# Editing an antibody Fv against a DUF2635 domain-containing protein

Target sequence: MLVKAAPNIKFPREDKPRNYIEQEPVDVPESAYYHRALLDGDLVPADAVTQAAPAPTAPSAPKPKADTASQASAD

Starting Fv: VH: EVQLVESGGGLVQPKGSLKLSCAASGFTFSNILMNWVRQAPGKGLEWVARIVPKSKNYATYYADSVKDRFTISRDDSQSMLYLQMNNLKTEDTAMYYCVRRGDGTENVISELPFEYWGQGTLVTVSA VL: DIQMTQSTSSLSASLGDRVTISCRASQDISGFLNWYQQKPDGTVKVLIYYADKLQSGVPSRFSGSGSGTDYSLTISNLEQEDIATYFCQQTYLDPLTFGGGTKLEIK

The site combines helical target residues (A32, Y33, R36, L38–D40) with loop residues (N8–E14, P17, R18, Y20, G41, D42). Binder residues carry H: or L: for heavy or light chain, numbered sequentially along each; target residues have no prefix.

All structures and binding changes here come from computation, not experiment. Each variant is compared with the working design, the best so far, and its edits are kept only where stated.

## H:Y58R, L:F32M, L:L93M

Problem. H:Y58 has no lasting contact, L:F32 lies against P12, P17 and Y33, and L:L93 against A32 and Y33. What do an arginine and two methionines do?

Solution. Computed binding goes down, and no reliable pose emerges. Flexible methionines may fit the surface around Y33 less well.

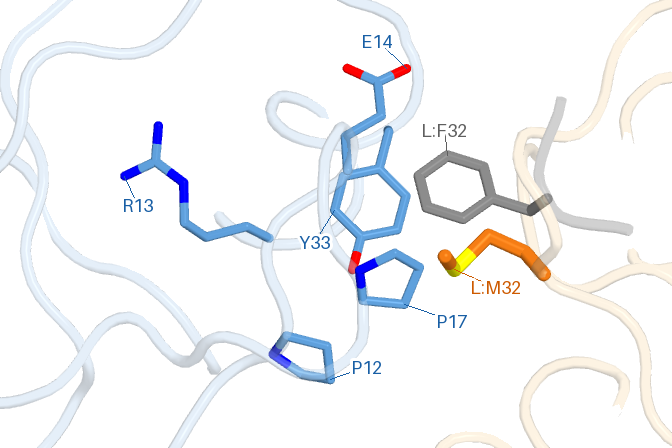
L:F32M near P12, P17 and Y33, with the old side chain gray, the new orange and target residues blue. Dashes in these pictures mark polar contacts in a single prediction; the text goes by what most predictions agree on, which may be fewer bonds.

## H:N57V, H:R101Y, L:L96W

Problem. H:N57 lacks a stable contact, H:R101 pairs with D42, and L:L96 grazes R36. How do less polar or larger residues fare?

Solution. They are predicted to be severely damaging, leaving the pose uncertain. Losing the D42 salt bridge or crowding R36 could be responsible.

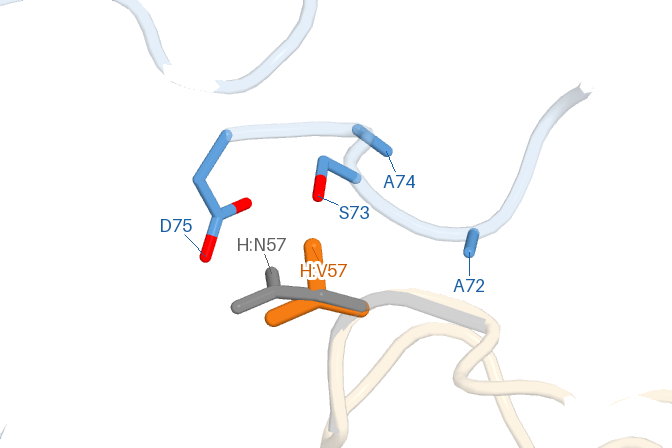
H:N57V overlaid on the earlier pose, with target residues A72–D75.

## H:I32Y, H:V108G, L:G31E

Problem. H:V108 brushes I9 and K10; H:I32 and L:G31 hold no regular contacts. What follows from these edits?

Solution. Computed binding goes up, and all three enter the working design. In a shifted pose, H:G108 hydrogen-bonds backbone to backbone with K10, and L:E31 forms a salt bridge with R18. Either may outweigh L:K53's new proximity to the like-charged R18. H:Y32 remains unengaged.

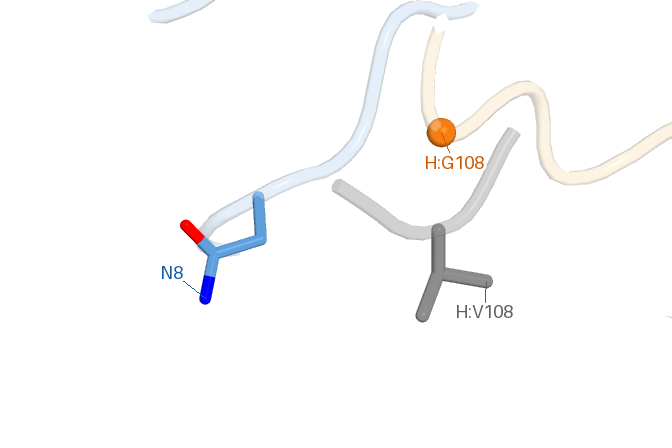
H:V108G near N8, with the old binder overlaid on the new pose.

## L:D52E, L:L93I, L:D94K

Problem. L:D52 pairs with R18, L:L93 contacts A32 and Y33, and L:D94 forms a salt bridge with R36. What happens with two conservative edits and a charge reversal?

Solution. Computed binding falls steeply, with no dependable pose. Lysine plausibly repels R36.

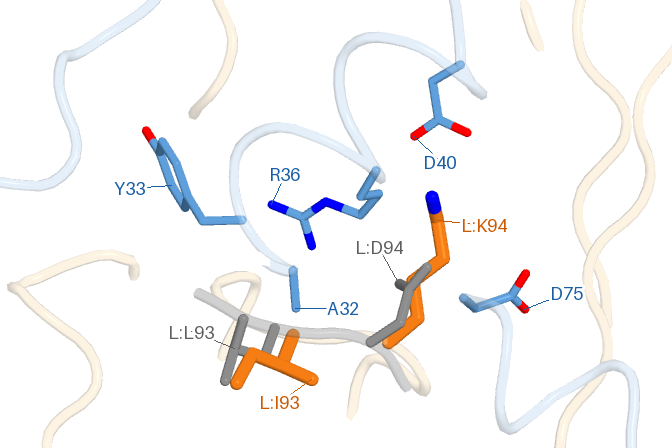
L:D94K and L:L93I overlaid on the earlier pose, near A32, Y33 and R36.

## L:S30R, L:Y50D, L:D94E

Problem. L:S30 skims E14 and P17. L:Y50 rests on P17 and R18, hydrogen-bonding to P17's backbone, while L:D94 pairs with R36. What does adding charge and lengthening the acid do?

Solution. The combination is predicted to be tolerated, without gain. The pose moves: L:D50 disengages, H:I109 leaves P12, and L:E94 touches R36 without the salt bridge. A hydrogen bond from L:R30 to E14's backbone may compensate.

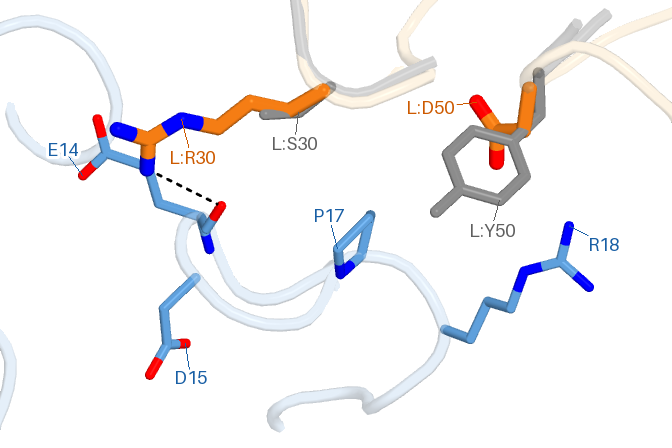
L:Y50D and L:S30R with E14, D15, P17 and R18.

## H:S110T, L:S30N, L:D52Q

Problem. H:S110 touches I9 and F11 and hydrogen-bonds to D42. L:S30 skims E14 and P17, and L:D52 pairs with R18. How does this polar set compare?

Solution. It is predicted to be advantageous and joins the working design. H:T110 keeps I9 and exchanges its other contacts for a backbone bond with K10, perhaps the source of the gain. L:Q52 meets R18 without a salt bridge, L:N30 stays peripheral, and H:I109 leaves P12.

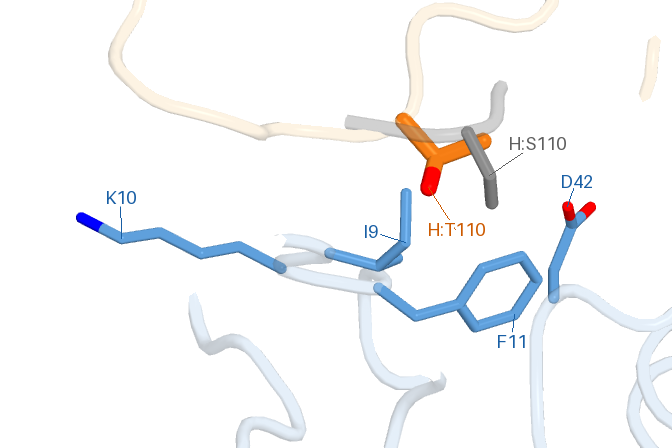
H:S110T with I9, K10, F11 and D42.

## H:V52A, L:F32Y, L:D94P

Problem. H:V52 sits against D40, L:F32 against P12 and Y33, and L:D94 pairs with R36. What is the effect of editing all three?

Solution. Computed binding drops sharply, and the pose is unresolved. Proline removes the acid and constrains the backbone, though reduced packing or the added hydroxyl could also matter.

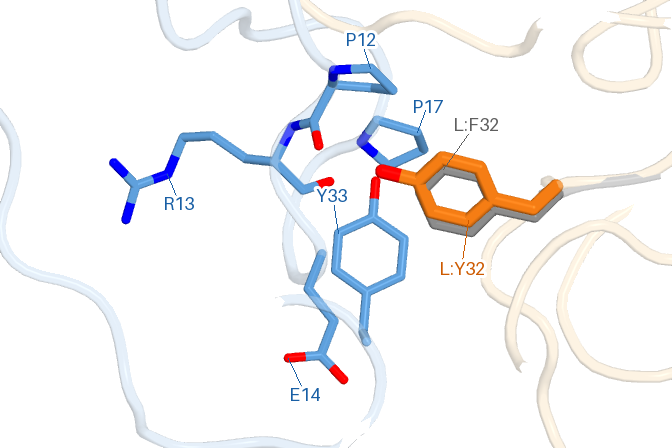
L:F32Y overlaid on the earlier pose, near P12, P17 and Y33.

## H:I109L, L:L93K, L:D94S

Problem. H:I109 grazes K10, L:L93 covers A32 and Y33, and L:D94 pairs with R36. What do leucine, lysine and serine bring?

Solution. Heavy damage is predicted, without a trustworthy pose. The R36 neighborhood gains a positive charge and loses a negative one, probably a poor match.

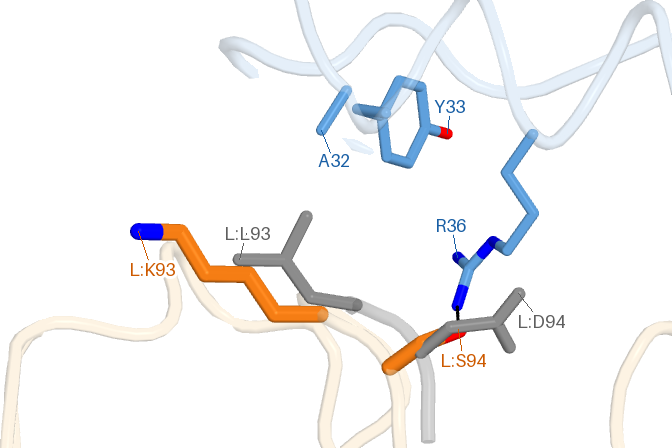
L:L93K and L:D94S with A32, Y33 and R36.

## H:R101P, L:Y50D, L:Y92F

Problem. H:R101 pairs with D42, and L:Y50 touches P12. L:Y92 contacts Y33 and hydrogen-bonds to E14 and, through its backbone, R36. How does this variant fare?

Solution. Computed binding goes far down, and no pose is convincing. L:Y50D appeared in a tolerated variant, so suspicion falls more on the lost arginine or L:Y92's hydroxyl.

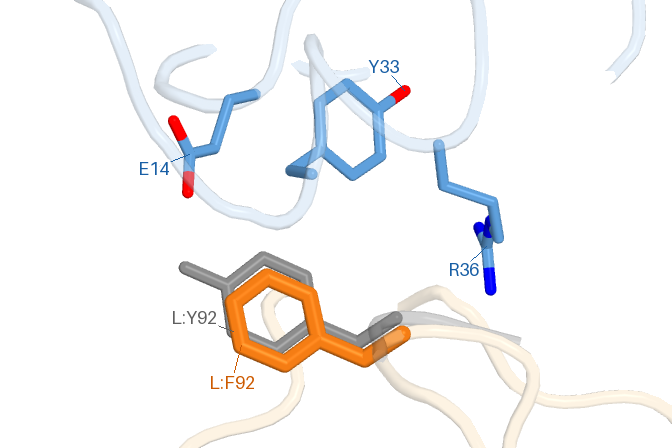
L:Y92F overlaid on the earlier pose, with E14, Y33 and R36.

## H:L112K, L:L93I, L:D94V

Problem. H:L112 brushes D42, L:L93 contacts A32 and Y33, and L:D94 pairs with R36. What results from a lysine and two branched residues?

Solution. The set is predicted to be strongly damaging. H:K112 gains a salt bridge with D42, H:Y61 reaches R36 and D40, and L:N30 meets P17. However, L:I93 only skims the helix and L:V94 touches R36 without charge pairing, losses that apparently dominate.

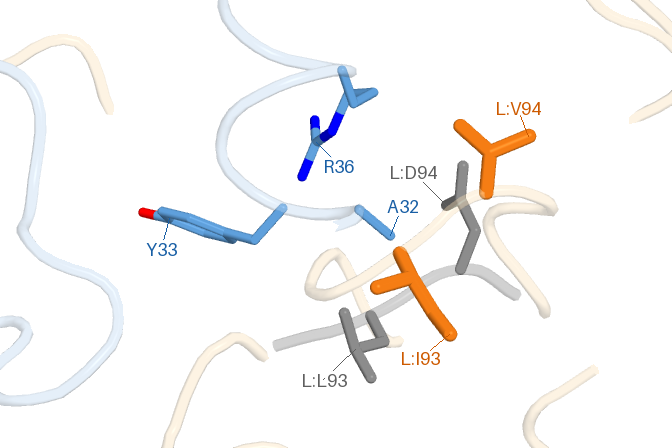
L:L93I and L:D94V with A32, Y33 and R36.

## H:R50S

Problem. H:R50 forms a salt bridge with D40 but lies near the like-charged R36. What does serine do here?

Solution. Computed binding plunges. H:S50 holds no contact, and the shifted pose loses H:L33's packing against D40, H:K56's bond to L38's backbone and H:R101's pairing with D42. This lone edit suggests that the arginine anchors its neighbors too.

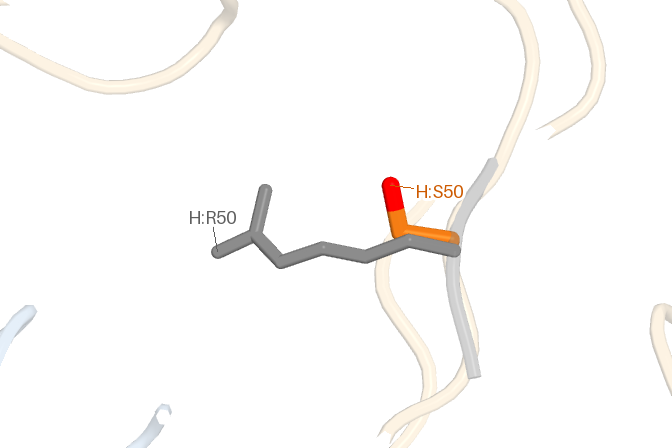
H:R50S, with the old binder overlaid on the new pose and no target residue close enough to draw.

## L:Y50H, L:L93G, L:L96V

Problem. L:Y50 touches P12, L:L93 covers A32 and Y33, and L:L96 grazes R36. What happens when all three shrink?

Solution. Computed binding goes down. In the altered pose, L:H50 brushes P17 and Y20, L:V96 disengages, and L:G93 makes a backbone bond to R36. L:N30 gains P17, but the lost leucine packing and a broken L:D94–R36 salt bridge probably count for more.

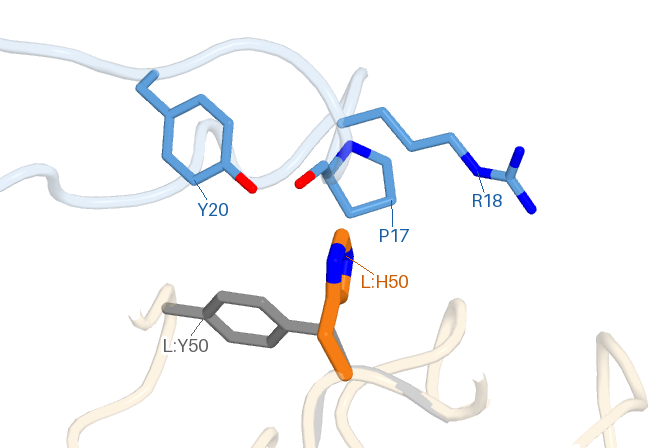
L:Y50H with P17, R18 and Y20, the old binder overlaid on the new pose.

## H:R50E, L:E31Y, L:Y92N

Problem. H:R50 pairs with D40, L:E31 with R18, and L:Y92 engages E14, Y33 and R36. How do their replacements compare?

Solution. They are predicted to be very damaging, and no clear pose remains. Glutamate likely repels D40, while the other edits remove an acid and an aromatic contact.

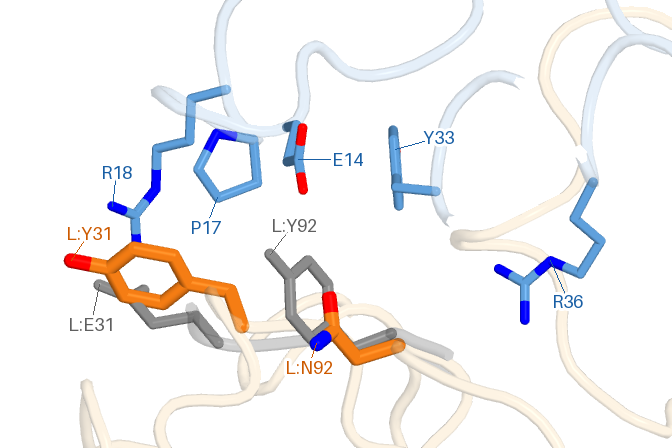
L:Y92N and L:E31Y overlaid on the earlier pose, near E14, R18, Y33 and R36.

## H:T110I, L:Q52D, L:K53T

Problem. H:T110 touches I9 and bonds to K10's backbone, L:Q52 rests on R18, and L:K53 hydrogen-bonds to Y20. What do these edits change?

Solution. Computed binding holds about level. H:I110 keeps the backbone bond and adds F11 and D42, L:D52 regains its R18 salt bridge, and L:T53 loses Y20. Gains and losses may cancel.

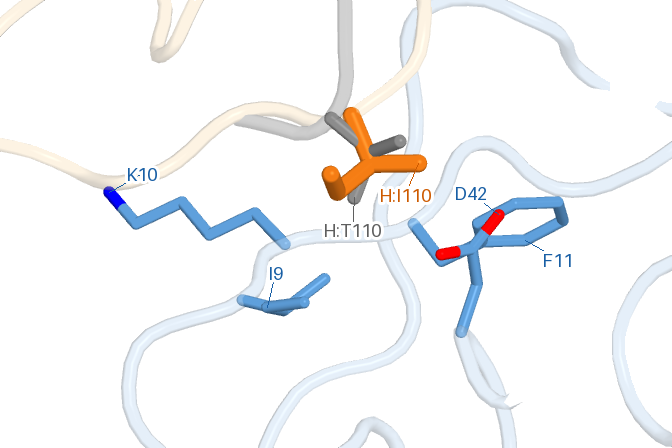
H:T110I with I9, K10, F11 and D42.

## H:R50H, H:N107E, L:L93D

Problem. H:R50 pairs with D40, H:N107 grazes K10, and L:L93 covers A32 and Y33. What do histidine and two acids do?

Solution. Computed binding falls a long way, with the pose undetermined. Short, mostly neutral histidine probably cannot hold D40, and aspartate seems ill suited to a hydrophobic patch.

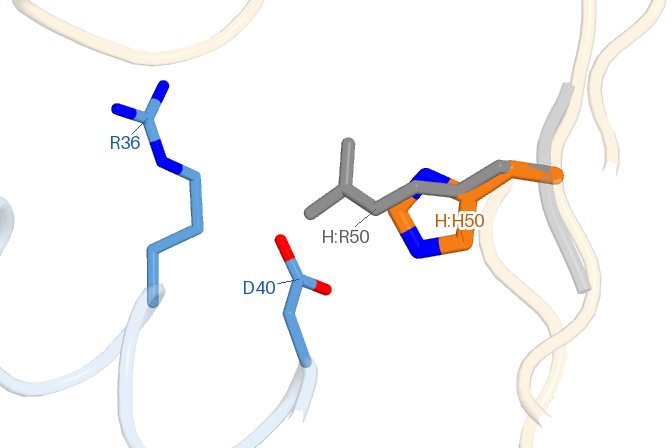
H:R50H overlaid on the earlier pose, with R36 and D40.

## L:T91S

Problem. L:T91 hydrogen-bonds to R36 through its backbone. What does removing its methyl group do?

Solution. Computed binding goes up, and the working design takes the edit. The bond persists as the pose shifts: H:L112 meets F11, H:R50 escapes the like charge of R36, and H:Y61 leaves L39. The smaller residue may let the chains settle more comfortably.

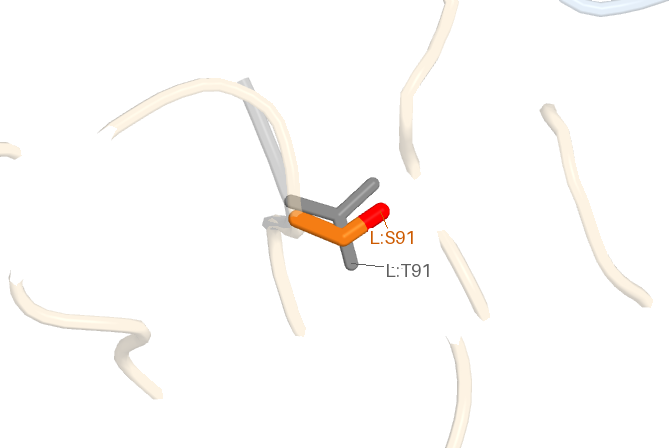
L:T91S, with the old binder overlaid on the new pose and no target residue within drawing range.

## H:T105G, H:I109V, L:K53T

Problem. H:T105 has no persistent contact, H:I109 lies against K10 and Y20, and L:K53 bonds to Y20. How do smaller residues fare?

Solution. They are predicted to be tolerated, with no benefit. The pose shifts, H:V109 keeps only K10, L:T53 grazes R18, H:G105 stays unengaged, and H:T110 leaves F11. The Y20 contacts appear dispensable.

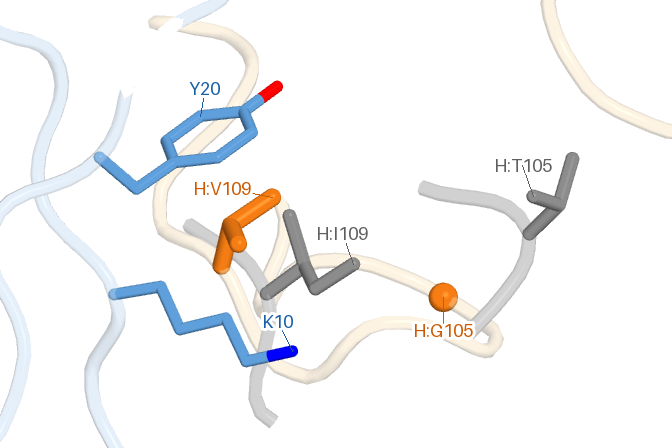
H:I109V and H:T105G with K10 and Y20.

## The best design

The best design carries H:I32Y, H:V108G, H:S110T, L:S30N, L:G31E, L:D52Q and L:T91S. Its computed binding is far above the start's, and its interface is predicted with confidence.

Final sequence: VH: EVQLVESGGGLVQPKGSLKLSCAASGFTFSNYLMNWVRQAPGKGLEWVARIVPKSKNYATYYADSVKDRFTISRDDSQSMLYLQMNNLKTEDTAMYYCVRRGDGTENGITELPFEYWGQGTLVTVSA VL: DIQMTQSTSSLSASLGDRVTISCRASQDINEFLNWYQQKPDGTVKVLIYYAQKLQSGVPSRFSGSGSGTDYSLTISNLEQEDIATYFCQQSYLDPLTFGGGTKLEIK

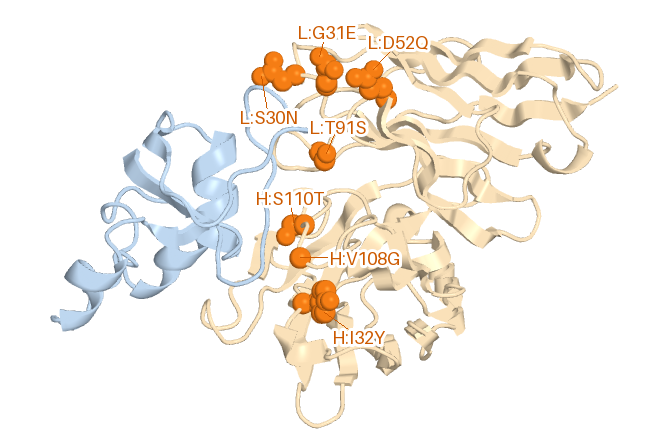
The final complex, target pale blue and binder pale orange, with side chains that differ from the start as orange spheres.

## What this target wants

The predictions favor matched charges: H:R50 against D40, H:R101 against D42, L:E31 against R18, and an acid at L:94 beside R36. Of these, only H:R50 is tested alone.

Around P12, A32 and Y33, they favor keeping aromatic L:F32 and L:Y92 and hydrophobic L:L93, although these positions change only alongside others. H:G108 and H:T110 supply backbone bonds to K10, and serine is preferred to threonine at L:91. L:Y50, L:K53 and H:I109 appear more forgiving.

The predictions argue against replacing H:R50, removing the acid at L:94, or placing positive charge in the light-chain loop facing R36.